Reading a nanobody's interface with PemK

A tyrosine stood apart on a loop of PemK, a growth inhibitor from Pseudomonadota, beside the helix that formed most of the site for this nanobody. All structures and binding outcomes here were computational predictions, and none was measured.

Target sequence: MTHLAYRTSRSLLFPNGLATRTRGLLADFNRWDIVSVPFPYTNRPVEQRRPALVIGQHRTEGSPHLLWVLMITSASHRQWYGDVLVSDRVEAGLPAESLVRTAKIATIEAADARRIGVLPPVDRVGVQTFIRSNLSESVVG

Starting nanobody: QVQLVESGGGLVQAGGSLRLSCAASGFTSSRLLIYWYRQAPGKEREWVAAISFDDGSTEYADSVKGRFTISRDNAKNTVYLQMNSLKPEDTAVYYCYVKGLGQYWGQGTQVTVSA

The two are predicted to dock like this:
Amino acid sequence: MTHLAYRTSRSLLFPNGLATRTRGLLADFNRWDIVSVPFPYTNRPVEQRRPALVIGQHRTEGSPHLLWVLMITSASHRQWYGDVLVSDRVEAGLPAESLVRTAKIATIEAADARRIGVLPPVDRVGVQTFIRSNLSESVVG
Amino acid sequence: QVQLVESGGGLVQAGGSLRLSCAASGFTSSRLLIYWYRQAPGKEREWVAAISFDDGSTEYADSVKGRFTISRDNAKNTVYLQMNSLKPEDTAVYYCYVKGLGQYWGQGTQVTVSA
């Protein structure tokens, strides 16, 4: 993969932007945002998108703006240990009953993400607990 | 057998404070998520606050942020809800709930806030 320098943004193309637009492309994302992202690992030109939960981001000059996300799946699938049911699908912007799958972390470019909702506050403690457990044991070990 | 026992409810004037307790017993899991819910007459049960016994993480409903504080005592397997600046709108039966394989609710404790 070639190293691409972070492009200078055109600061006046984004009417709702802030003084920091020269570093970003479009939208600011927050932890707990639910986003629509491209379906990963496909060789076909298929416009498939999946919901995901923003849990962090990487924003450093000279690097792409990246989001760290947990994939979201249908509650009709077999539940895994660490899945968290989304308690309010309307607030979350989800069309069906869904699970945050805390075992499926991914990195995406923020430019490919579209905000569709937010994780209800009641669900955040469960997600945070599972993330912390998984990542802390990996780092400490 | 899993049991949740709430206590600390009562009658208090607006602007006052109460502390609720939820004693949990019979749990075999070290990763307890404990929630407070409340139900006013004629209304659906609504979430108030949550805490993780594992890492102490907390979350609050917007209606109680800044007034209510949830805390834990792991040695006693007890969760507390400190309620300050109480309003008549806070009048409800308060329930402790554990999210697990089944639904584990306490019996509830009545909080009445008079004008």
């Amino acid at each position: 993969m070639t190293h691409l320098a972070y492009r200078t943004s055109r600061s006046l193309l984004f009417p709702n932007g802030l003084a920091t637009r020269t570093r970003g492309l479009l939208a600011d994302f927050n932890r707990w945002d639910i986003v629509s992202v491209p379906f990963p690992y496909t060789n076909r030109p298929v416009e498939q998108r999946r919901p995901a939960l923003v849990i962090g981001q990487h924003r450093t000059e000279g690097s792409p703006h990246l989001l760290w996300v947990l994939m979201i799946t249908s509650a009709s699938h077999r539940q895994w240990y660490g899945d968290v049911l989304v308690s309010d699908r309307v607030e979350a912007g989800l069309p069906a009953e869904s699970l945050v799958r805390t075992a499926k972390i991914a990195t995406i470019e923020a430019a490919d993400a579209r905000r569709i909702g937010v994780l209800p506050p009641v669900d955040r403690v469960g997600v945070q607990t599972f993330i912390r457990s998984n990542l802390s044991e990996s780092v400490v070990g | 057998q899993v049991q949740l026992v709430e206590s600390g409810g009562g009658l208090v004037q607006a602007g006052g404070s109460l502390r609720l307790s939820c004693a949990a017993s019979g749990f075999t899991s070290s990763r307890l998520l404990i929630y407070w819910y409340r139900q006013a007459p004629g209304k659906e049960r609504e979430w108030v606050a949550a805490i993780s016994f594992d890492d102490g993480s907390t979350e609050y409903a917007d209606s109680v942020k800044g007034r209510f504080t949830i805390s834990r005592d792991n040695a006693k397997n007890t969760v507390y809800l400190q309620m300050n600046s109480l309003k008549p709108e806070d009048t409800a039966v308060y329930y402790c709930y554990v999210k697990g394989l089944g639904q584990y609710w306490g019996q509830g404790t009545q909080v009445t806030v008079s004008a």

Numbering runs sequentially along each chain, without an antibody scheme. The tyrosine was target Y81, and the helical surface ran from P121 to S133. Facing it were the binder's CDR1 and CDR2 loops and framework W47. Each round mutated the baseline, the best design so far. Mutated positions always belong to the binder.

The first round tried A50G in CDR2, where alanine grazed target V125. The predicted verdict was a large impairment, and no reliable bound arrangement emerged. The lost methyl may have filled a small space, or glycine may have made the backbone too flexible.

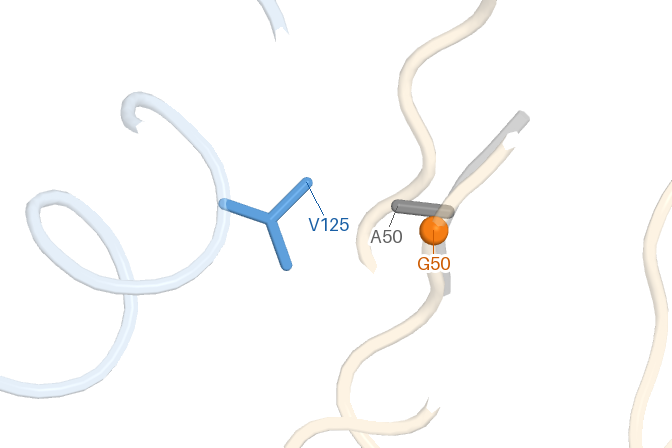
A50G near target V125, with the old side chain gray, the new one orange and target residues blue. Throughout, dashed lines are the polar contacts of just the one model drawn; the description keeps to bonds found in a majority of the models.

Next came S57I in CDR2, replacing a serine hydrogen-bonded to target Q128 and R132. It improved predicted binding and became the baseline. Isoleucine lay against target V125, Q128 and R132, while binder D55 lost its salt bridge to R132. Covering valine and the carbon stems of polar side chains apparently outweighed the lost bonds.

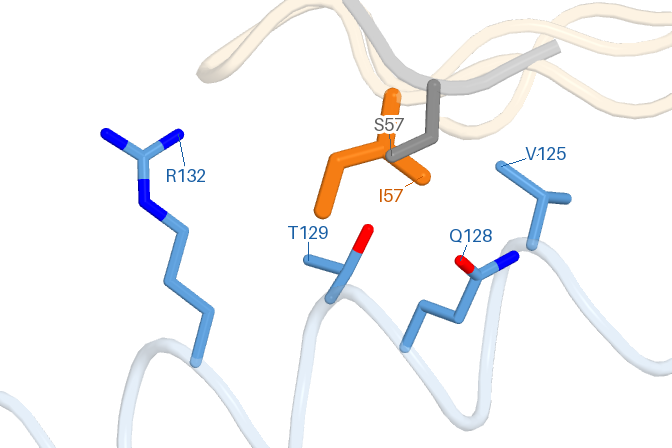
S57I with target V125, Q128, T129 and R132.

Round three made R31N+D55L. In this baseline, R31 of CDR1 hydrogen-bonded to target Y81, and D55 of CDR2 only brushed T129 and R132. The pair strengthened the modelled grip and was carried forward. Asparagine kept the Y81 bond and met target T129 and F130, while leucine settled against T129 and R132. Binder L33 and Y35 also gained contact with T129 and V125, respectively. A closer fit seemed likely, though neither mutation could be credited alone.

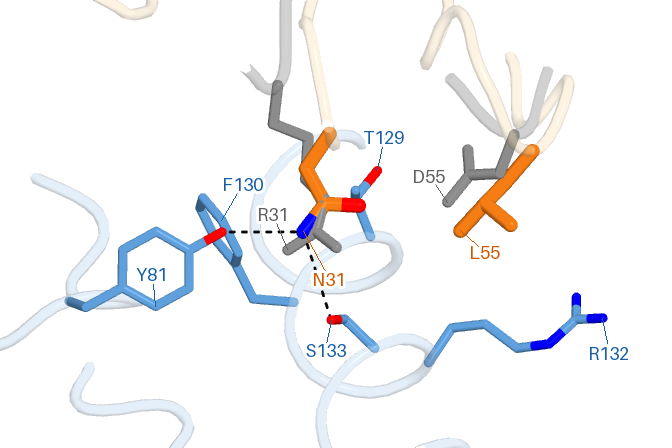
R31N+D55L with target Y81, T129, F130, R132 and S133.

In L33T+I51L, the CDR1 leucine had covered target G126 and T129, and the CDR2 isoleucine had skimmed V125. The pair yielded a far looser predicted binder and was dropped. Threonine met V125 instead, and L51 stayed marginal. Binder Y35 and I57 lost V125, and S52 lost T129. Glycine leaves room on a helix that leucine may have filled better than threonine, but the two mutations were not separated.

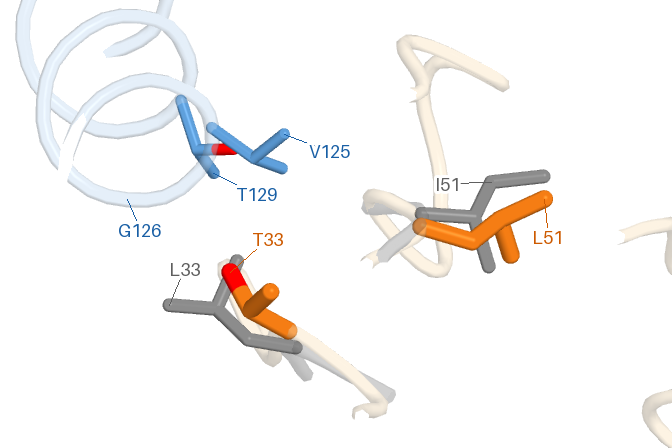
L33T+I51L with target V125, G126 and T129.

N31I replaced the asparagine that bonded to target Y81 and touched T129 and F130. Predicted binding was about equal, so the baseline stayed. Isoleucine made no lasting contact, suggesting that asparagine's interactions contributed little net benefit.

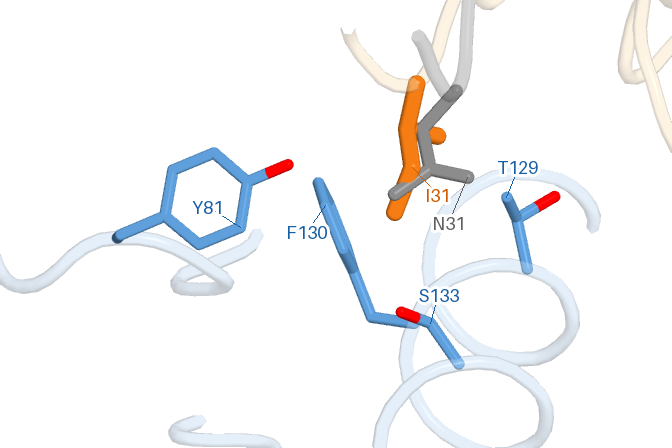
N31I with target Y81, T129, F130 and S133.

Y35S+I57Y changed a CDR1 tyrosine resting on target V122 and V125, and the isoleucine against V125 and Q128. Next to the baseline, this variant was predicted to bind far worse and was discarded. The model could not place it with confidence. Removing one ring may have left a hollow, and adding the other may have caused crowding; either could have been responsible.

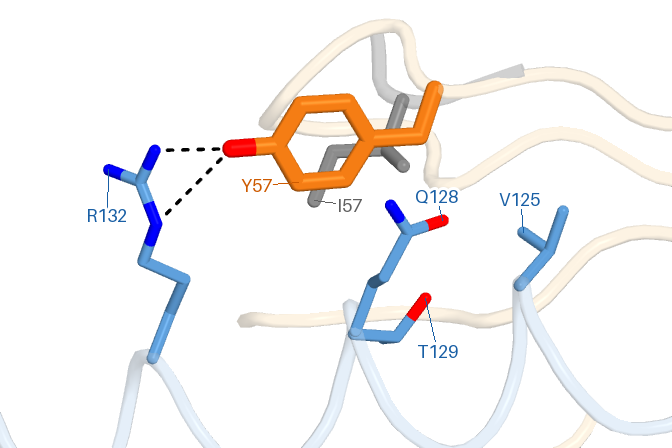
I57Y with target V125, Q128, T129 and R132.

A50V+S52Q enlarged two CDR2 residues then touching target V125 and T129, respectively. The computed verdict was a severe impairment, and the baseline stood. Both kept their partners, and binder E59 reached target P121, but L33 lost G126 and T129, and Y35 lost V125. Extra bulk at one or both positions probably propped the neighbours away from the helix.

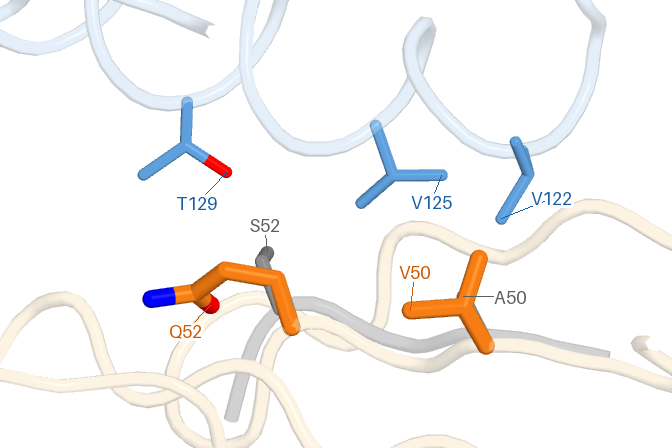
A50V+S52Q with target V122, V125 and T129.

L55F exchanged the leucine lying on target T129 and R132 for an aromatic residue. It improved predicted binding and became the baseline. Phenylalanine held both contacts and extended to target S133. Its broad face plausibly covered more of the helix, and aromatic rings can pair favorably with arginine.

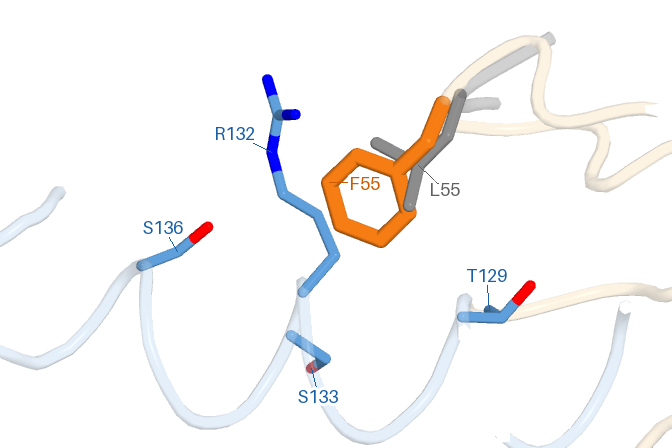
L55F with target T129, R132, S133 and S136.

F55E then put an acid in place of that ring on target T129, R132 and S133. The modelled grip loosened sharply, so phenylalanine stayed. Glutamate touched only R132, without a salt bridge. Binder I57 gained R132, but hydrogen bonds from binder N31 to S133 and from S52 to T129 disappeared. This patch seemed to reward nonpolar coverage over an opposite charge.

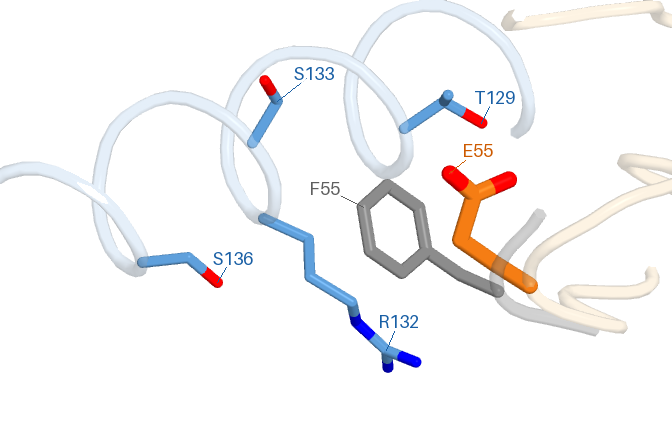
F55E with target T129, R132, S133 and S136.

S52Y replaced the serine that sat against target T129 and hydrogen-bonded to it. It yielded a much weaker predicted binder and was set aside. No dependable complex emerged. Tyrosine was probably too large for this spot, consistent with the earlier variant containing glutamine here.

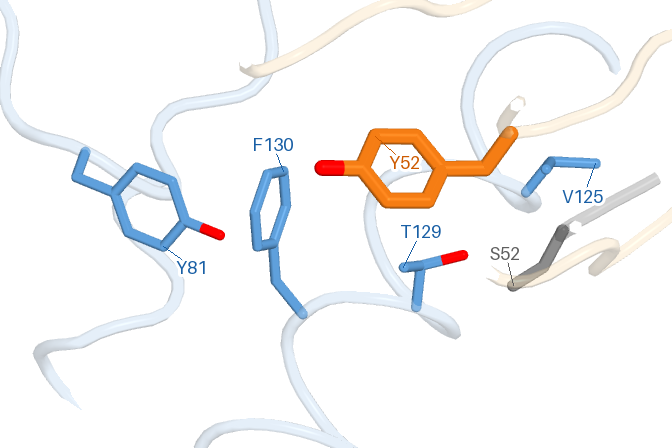
S52Y with target Y81, V125, T129 and F130.

L101N altered a CDR3 leucine in glancing contact with target Y81. Predicted binding was essentially level, and leucine was retained. Asparagine found no steady partner, so the position appeared peripheral.

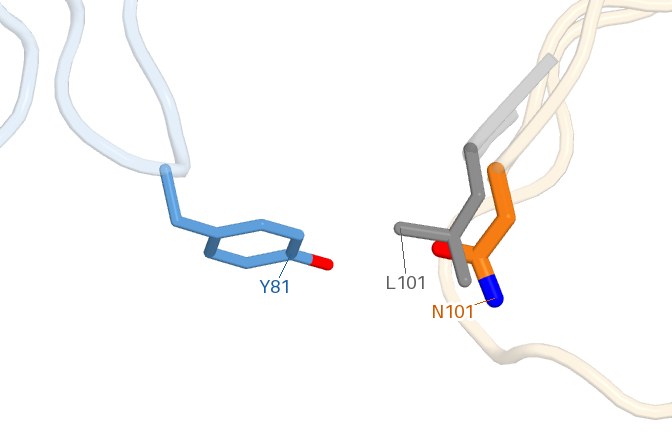
L101N near target Y81.

N31D+F55D introduced two acids. The asparagine had bonded to target Y81 and S133 and touched T129 and F130, while the ring had covered T129, R132 and S133. This variant was expected to bind far worse than the baseline and was dropped. D31 kept only the Y81 bond, and D55 merely brushed T129 and R132. Given F55E, losing the ring could have been enough, leaving the effect of N31D unknown.

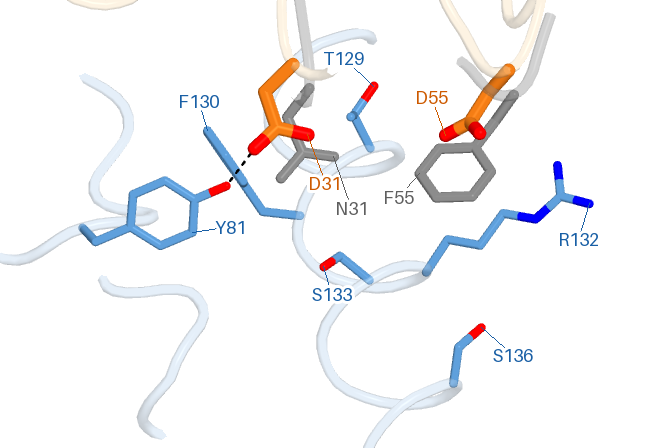
N31D+F55D with target Y81, T129, F130, R132, S133 and S136.

S30T added a methyl to a CDR1 serine that grazed target Y81. The predicted verdict was no appreciable change, and serine stayed. Threonine touched Y81 just as lightly, presumably too near the rim to matter.

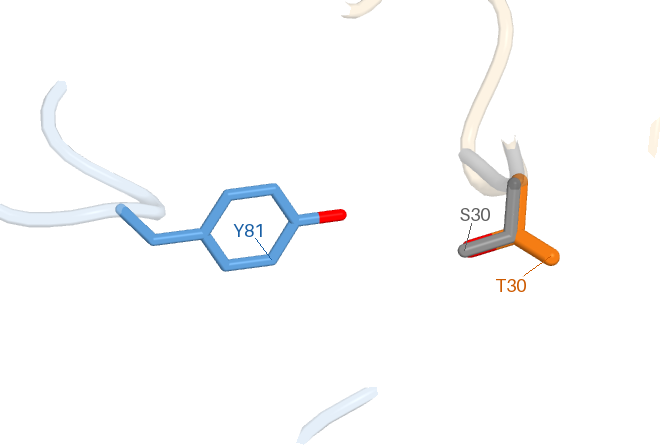
S30T near target Y81.

F55R+E59M replaced the ring on target T129, R132 and S133, along with a CDR2 glutamate that lay against R124 and V125 and bonded to Q128. The pair greatly impaired predicted binding and was not kept. The nanobody shifted, with R55 forming a salt bridge to target E137 and M59 meeting Q128 and T129. Binder N31 lost T129 and F130 and traded its Y81 bond for simple contact, while L33 reached F130 and W47 reached V125. The new contacts apparently failed to replace the old fit, though blame could not be divided.

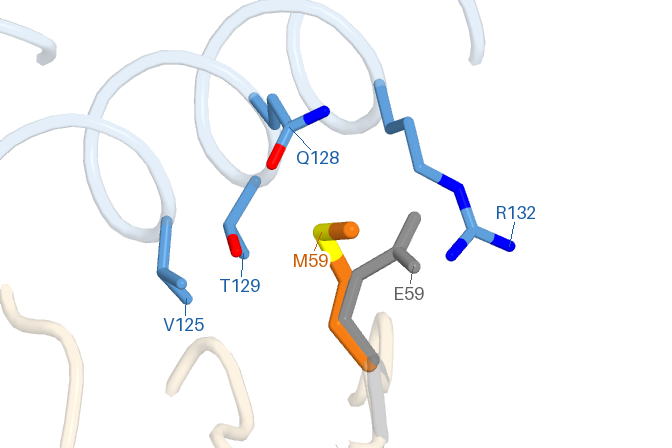
E59M with target V125, Q128, T129 and R132, the old binder overlaid on the new pose.

Y35K replaced the tyrosine spanning target V122 and V125. It loosened the modelled grip greatly, and the baseline stood. Lysine touched V122 and hydrogen-bonded to its backbone but lost V125. Binder L33 picked up V125, while E59 lost its bond to Q128. A slender, charged chain was probably a poor cover for two valines.

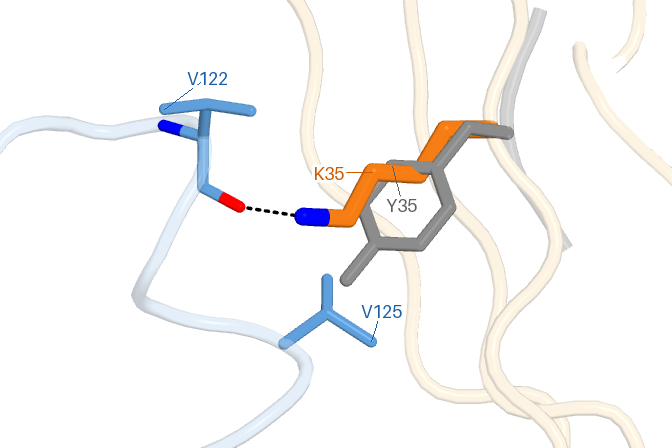
Y35K with target V122 and V125.

The best design was the baseline from round eight, carrying R31N+D55F+S57I relative to the start. It was predicted to bind far better than the starting nanobody, with a confidently modelled interface.

Final nanobody: QVQLVESGGGLVQAGGSLRLSCAASGFTSSNLLIYWYRQAPGKEREWVAAISFDFGITEYADSVKGRFTISRDNAKNTVYLQMNSLKPEDTAVYYCYVKGLGQYWGQGTQVTVSA

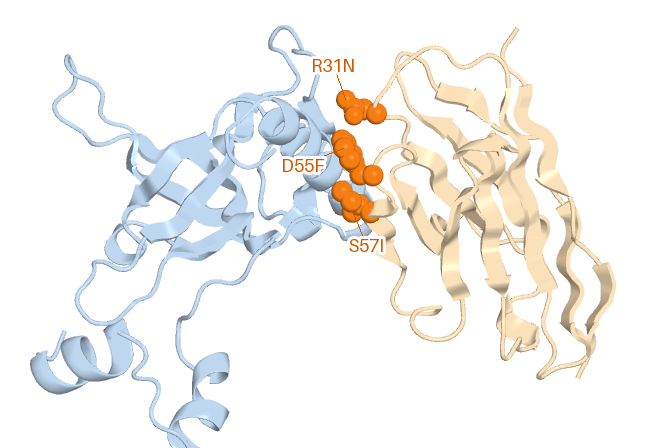
The final complex, with the target pale blue, the binder pale orange and side chains differing from the start as orange spheres.

Overall, the predictions favored close, largely nonpolar coverage of the target helix. The clearest preferences were binder F55 over target T129, R132 and S133, I57 against V125 and Q128, and the Y35 ring across V122 and V125. Small A50 and S52 suited the spaces beside V125 and T129. Binder L33 covered G126 and T129, and E59 bonded to Q128, though both were changed only in pairs; W47, against P121 and V122, was never varied. Positions 30, 31 and 101, near target Y81, tolerated the single mutations tried. The predictions argued against charge at binder positions 35 and 55, glycine at 50, and bulk at 52.